Scientist: The target is a CBS domain-containing protein from Antrihabitans: MTDNRDDEIRSVPTVPTVAEVMTSRVVAVGPLATLHEALAAMLGAGVRHLPVVHDGRCVGLLYECDALWELYLRAESAGRAGVCARSPAPFIAPDASLDAAAQVLELAGADALIVGQGDRIAGILTTTDVVHAIARAGATPSK

The starting design is an 86-residue minibinder: SEEREREILEEFLEVLEENGFEDPRLVNTIRINGVTFFFIEADGERFILRVRPEEDEDEDDDESFKVQAFQGSRLILENFDLFRLR

The predicted pose of the binder on its target:
């Protein structure tokens, strides 16, 4: 009975894990980074959220929109990344299912989750990542 | 080109009016790493129109752009597809 039925994990119709979907190469900034520096880093990395890290700990998640409006509204008086980041950043484990991640996003009212354990960051998962993964799973398995 | 970006801006302002936002107007523009961010206000609401040129393969069209609009952090339009306004 080893046909197709021996792929014990793959035969179960399961949602992918967070680790399988997330952005794993994380760009972060320190809390004293200027918002111009942070926005340039976001654009260079192709992301709209940036973990703010101080002494190896994530102290918040900076949103592109918050940085942009802060620069417009306060100009030279704009705060820096740490002050402008949303705190606390919500976390999810990398082995969590994607549907668990979607529930955390909804409960936190957040656009992105820090993927990791404790203070360690392994990646970022966005609402866009979740939608793309669901769309691919619902279409056809691609090779 | 700045002309194509201006046309995109004007089209978005028209979309805002069609969706019930009165007197939408550009209040600022910044450019970072080739991406243009238009800052727009309408009826006390704040929007960002994010316009990024695409470095595409073929040139059937002269220029193409990835266009996104945000109200706060909420994506409300992508390539002029209306998601949800107001």

What does the site look like?

Colleague: It is mostly helical. The target offers hydrophobic L39, A40, L43 and L68 and aromatic W69 and Y72, along with acidic E64, a strand bearing Y63 and a loop bearing R48. The binder meets it mainly with side chains from its strands. All the structures here are computed, as is every judgment that a mutation strengthens, weakens or maintains binding.

Scientist: Each round builds on the best design so far, beginning with V35I. The binder's V35, on strand 2, rests against target L43. What does an extra carbon do?

Colleague: It is predicted to impair binding, so valine stays. Isoleucine meets the same L43 and finds no new partner. The contacts don't explain the loss.

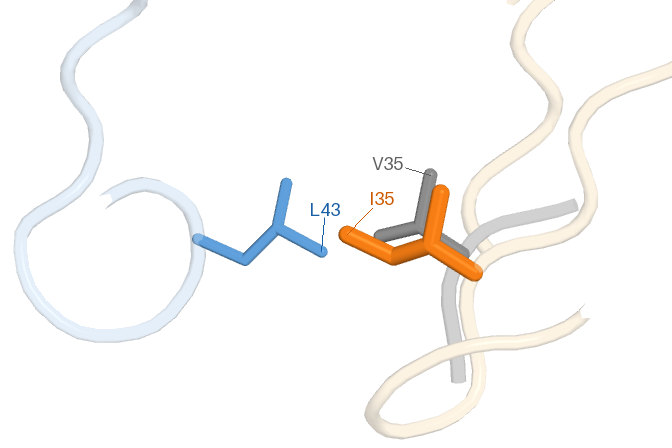
V35I beside target L43, with the old side chain gray, the new one orange and target residues blue. Throughout, dashed lines are the polar contacts of just the one model drawn; a bond that most other predictions lack is treated as absent in the text.

Scientist: Next is R50W, on strand 3, where the arginine lies against target E64 and forms a salt bridge with it.

Colleague: That is predicted to be deleterious. Tryptophan only grazes target L43 and E64, although binder Q68 gains a hydrogen bond to target R48. The bulky ring probably fits poorly here, and it cannot pair with the acid.

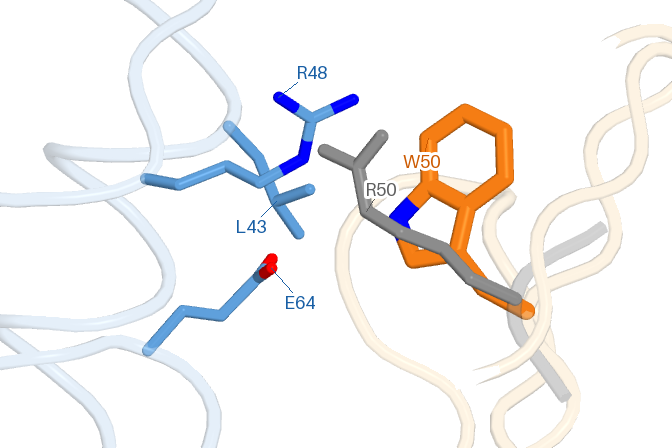
R50W with target L43, R48 and E64.

Scientist: What about F37M with I48L? Binder F37, on strand 2, contacts target L43, E64 and L68, while binder I48, on strand 3, contacts target L68 and W69.

Colleague: The pair is predicted to impair binding severely, and the binder can no longer be placed reliably. Both residues remain hydrophobic, so shape may matter, but neither mutation can be blamed individually.

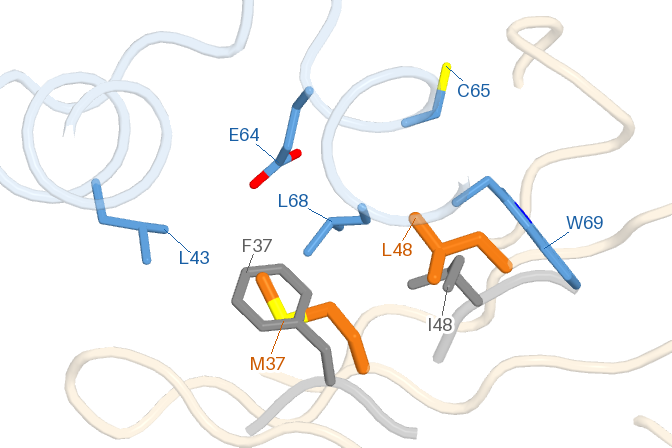
F37M and I48L with target L43, E64, C65, L68 and W69.

Scientist: And F37I alone, replacing that same ring against target L43, E64 and L68?

Colleague: It is predicted to be strongly deleterious, again without a dependable model of the complex. A shorter, branched side chain probably cannot span the surface that phenylalanine covers. F37 stays.

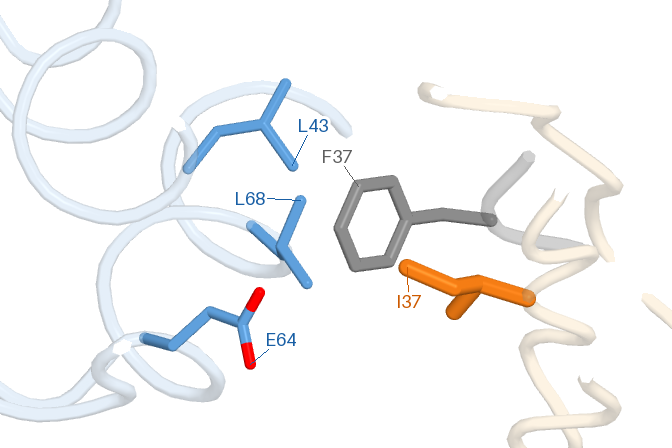
F37I with target L43, E64 and L68.

Scientist: On strand 1, binder N28 leans on target Y72. How does N28L fare?

Colleague: Leucine is predicted to impair binding. It still meets Y72, and binder E41 gains a hydrogen bond to that tyrosine, so the contacts offer no clear cause. The position may prefer some polarity.

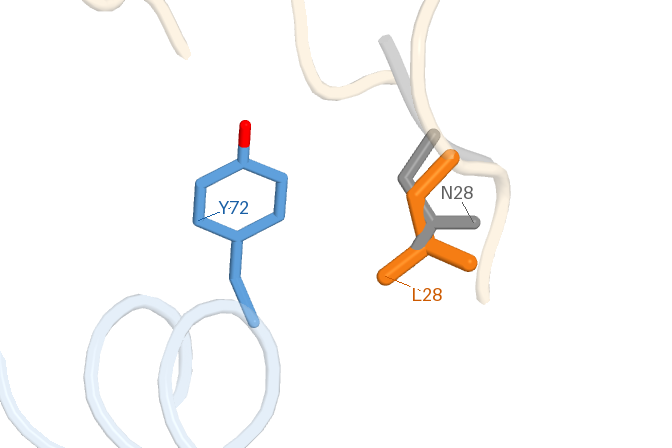
N28L beside target Y72.

Scientist: The next round is R46I, on strand 3. The arginine lies along target W69 and L73.

Colleague: This mutation is predicted to be highly deleterious, and it leaves the binder's placement uncertain. A long, positively charged side chain can lie across a tryptophan ring and attract its electrons. Isoleucine lacks both the reach and the charge, which may be the trouble.

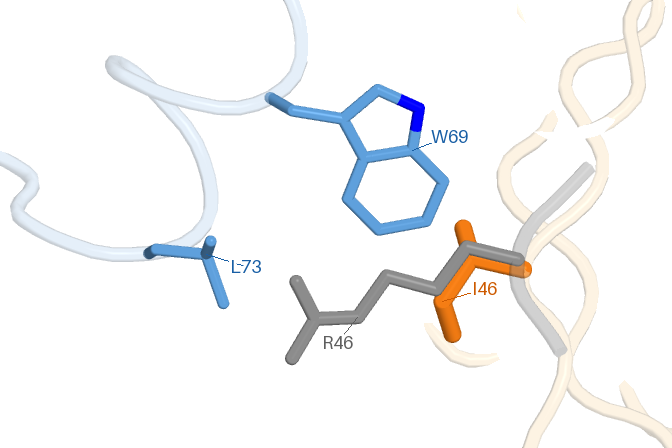
R46I, laid onto the earlier design's pose, with target W69 and L73.

Scientist: What of I40V? Binder I40, on strand 2, only brushes target W69.

Colleague: It is predicted to be beneficial, and this becomes the best design so far. Valine has the same marginal contact, so the interface doesn't explain the gain. Trimming the side chain might help the binder's own packing.

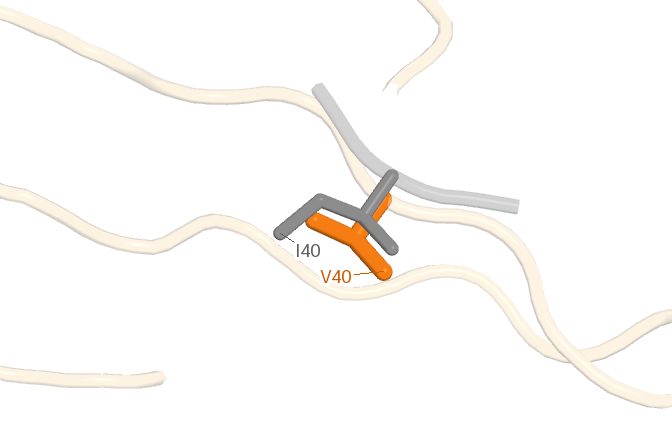
I40V, with no target residue close enough to be drawn.

Scientist: Then comes F21Y, in a binder loop that makes no lasting contact with the target.

Colleague: The mutation is predicted to be neutral and is not carried forward. Tyrosine also stays clear of the target, so its hydroxyl presumably has little to contribute there.

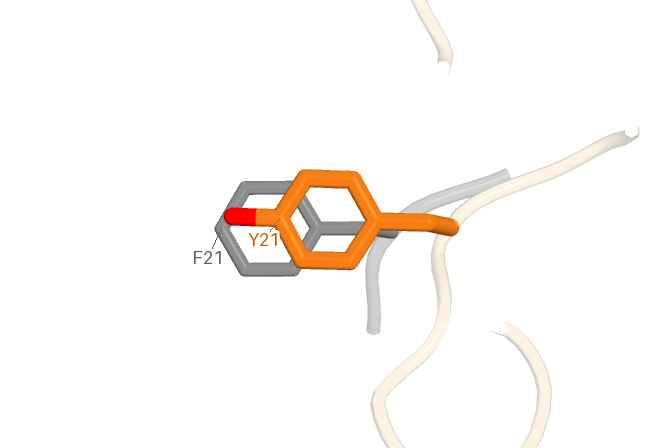
F21Y, with no target residue near enough to be shown.

Scientist: How about V40F with F47G? Those binder residues, on strands 2 and 3, both just skim target W69.

Colleague: Together they are predicted to impair binding, so both are dropped. The faint contacts with W69 persist. Glycine tends to destabilize strands and a new ring could crowd its neighbors, so the cause may lie within the binder, through either mutation.

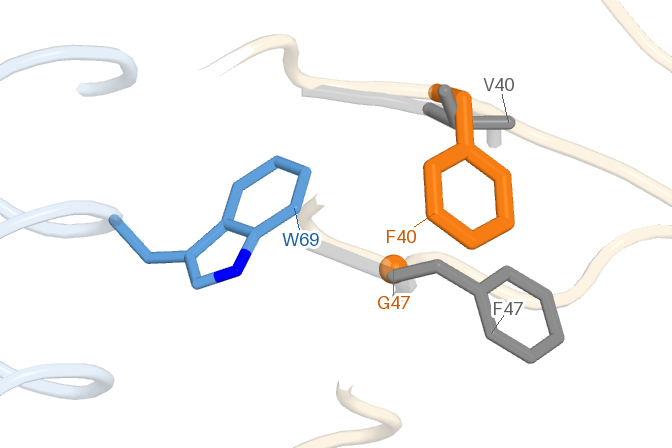
V40F and F47G near target W69.

Scientist: Now E41D with R50Y. Binder E41, on strand 2, lightly touches target W69 and Y72. Binder R50 pairs with target E64, but also sits near the like charge of target R48.

Colleague: The combination is predicted to be strongly deleterious. The shorter aspartate makes no stable contact, tyrosine rests against E64 without a salt bridge, and binder S73 loses a backbone hydrogen bond to target R48. That fits a dislike of rings at position 50, though E41D may share the blame.

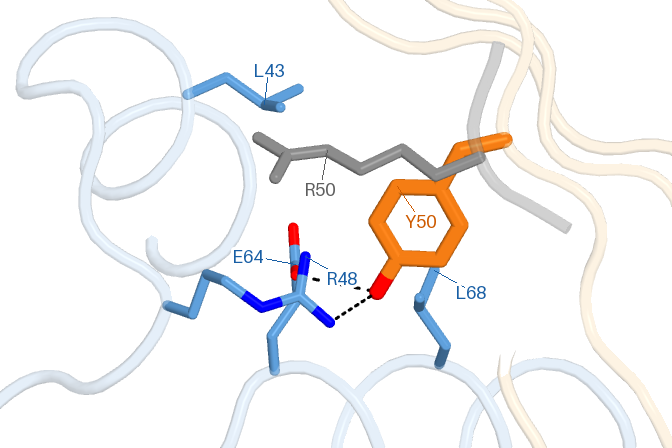
R50Y with target L43, R48, E64 and L68.

Scientist: What does N28H do, in place of the asparagine against target Y72?

Colleague: Histidine is predicted to improve binding, and it joins V40 in the best design so far. Its partner is still Y72. A flat, polar ring may sit well against tyrosine while keeping the hydrogen-bonding ability that leucine lacks.

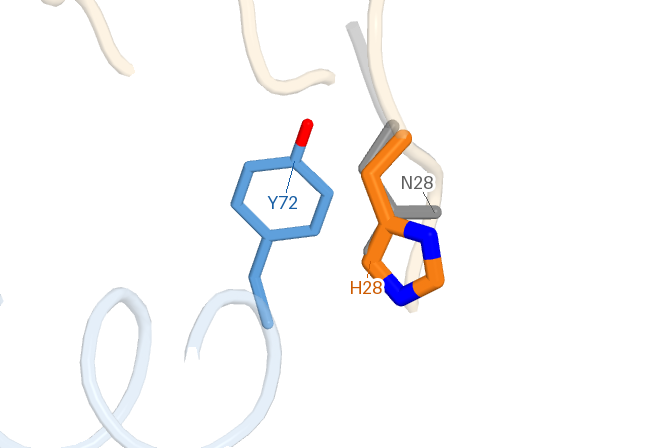
N28H beside target Y72.

Scientist: This round combines F39L and R46K. Binder F39, on strand 2, contacts target L68, W69 and Y72, and binder R46 contacts target W69 and L73.

Colleague: They are predicted to be beneficial, and both enter the best design so far. Leucine keeps the phenylalanine's partners, while lysine keeps W69 but gives up L73. Binder I30 now meets target L68, and binder I48 reaches target C65. Smaller side chains may let the strands settle closer while retaining a positive charge by W69, but the credit belongs to the pair.

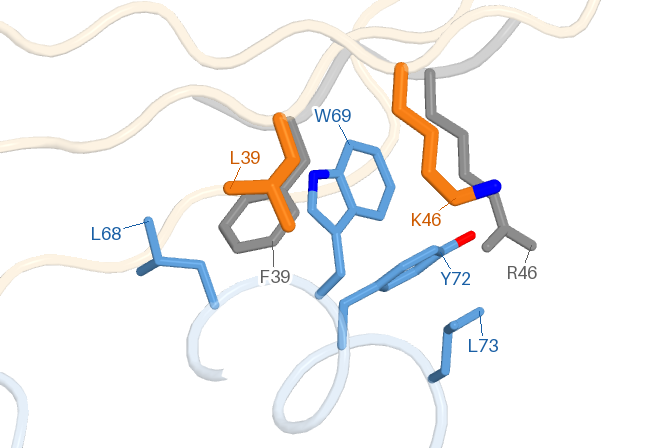
F39L and R46K with target L68, W69, Y72 and L73.

Scientist: On that background, what about F37I with R50I? Binder F37 spans target L43, E64 and L68, and binder R50 has its salt bridge to E64.

Colleague: These are predicted to impair binding and are not kept. I37 retains only L68, and I50 hardly reaches E64. Binder I30 also loses target L68, and binder S73 loses target Y63. The earlier F37I result makes the missing ring a likely contributor, though R50I is never tested alone.

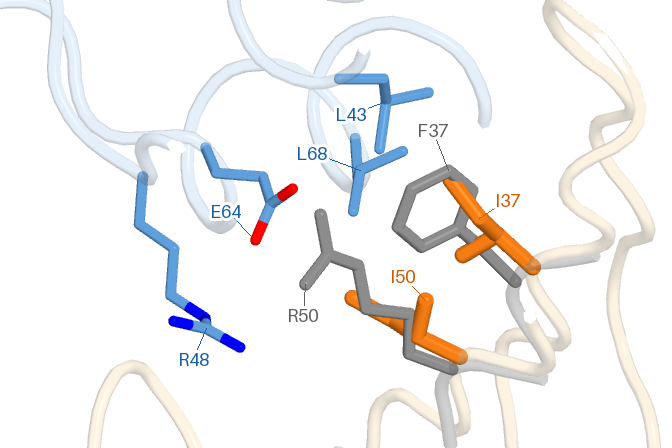
F37I and R50I with target L43, R48, E64 and L68.

Scientist: Binder I48 now nestles against target C65, L68 and W69. What happens with I48T?

Colleague: It is predicted to be neutral, so isoleucine stays. Threonine trades that packing for a hydrogen bond to target W69. The new bond may roughly repay the lost hydrophobic contact, and threonine's branched shape suits a strand.

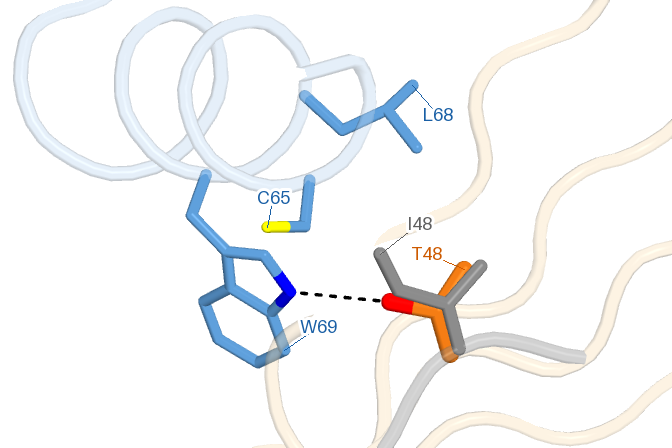
I48T with target C65, L68 and W69.

Scientist: And R50T, replacing the arginine that pairs with target E64?

Colleague: That too is predicted to be neutral, and R50 remains. Threonine makes no lasting contact with the target, so the salt bridge appears dispensable in this design. Perhaps nearby target R48 offsets some of its value. The earlier loss with tryptophan may therefore owe more to bulk than to missing charge.

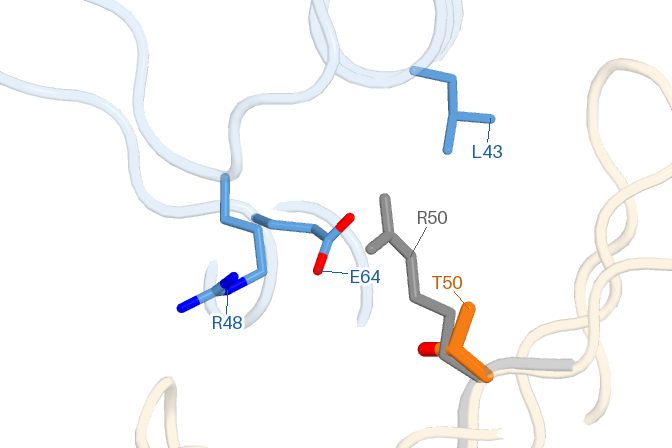
R50T with target L43, R48 and E64.

Scientist: What about I30L, on strand 1? Binder I30 sits against target L68 and L71.

Colleague: The swap is predicted to be neutral and is not adopted. Leucine holds on to L68 but not L71, which suggests that the L71 contact adds little.

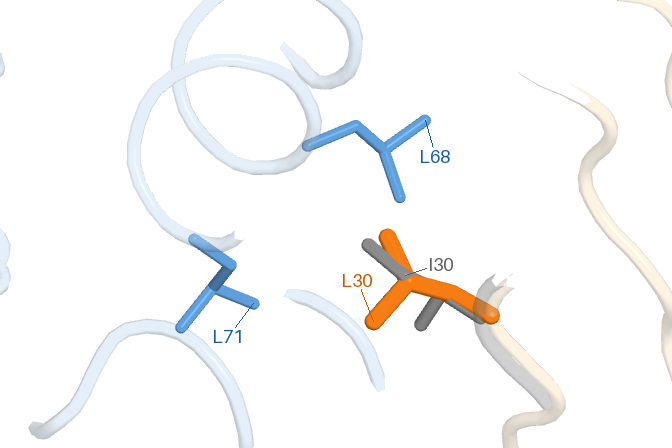
I30L with target L68 and L71.

Scientist: Which design comes out best overall?

Colleague: The one carrying N28H, F39L, I40V and R46K. It is predicted to bind far better than the start, and its interface is modelled with confidence. Its sequence is: SEEREREILEEFLEVLEENGFEDPRLVHTIRINGVTFFLVEADGEKFILRVRPEEDEDEDDDESFKVQAFQGSRLILENFDLFRLR

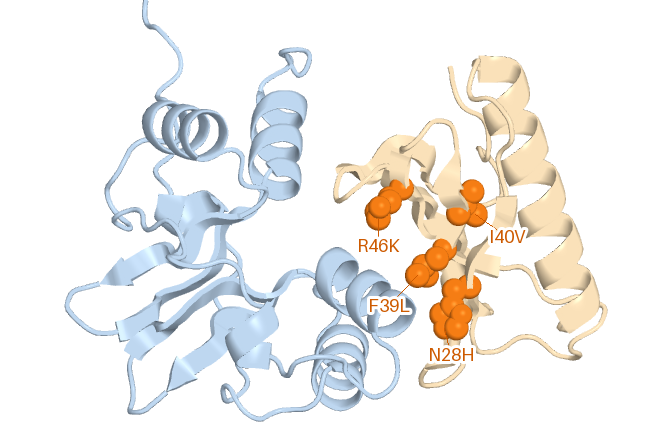
The whole final complex, with the target pale blue, the binder pale orange and the side chains that differ from the start as orange spheres.

Scientist: So what does this target want from a binder?

Colleague: The predictions favor a hydrophobic strand surface laid across the target's helices. Binder F37 covers target L43, E64 and L68, and every variant replacing it fares worse. Valine is preferred to isoleucine at binder position 35, beside target L43. Binder L39 and I48 meet target L68 and W69, though threonine also serves at 48, and either isoleucine or leucine suits position 30.

Around the target's aromatics, they favor histidine at binder position 28 against Y72, and a long, positive side chain at 46 against W69, with lysine tested only alongside F39L. Position 50 accepts arginine or the small, polar threonine. Position 40 does best with valine, despite having almost no target contact.

Several unmutated binder residues complete the modelled interface, so their preferences are unknown. V27 meets target W69 and Y72, I32 covers target H36, L39, A40 and L43, and F70 lies against target R48. Binder S73 touches target Y63 and hydrogen-bonds to target R48 and D111.

The predictions argue against leucine at binder position 28, isoleucine at 46, bulky rings at 50, the V40F and F47G pair, and giving up the phenylalanine at 37.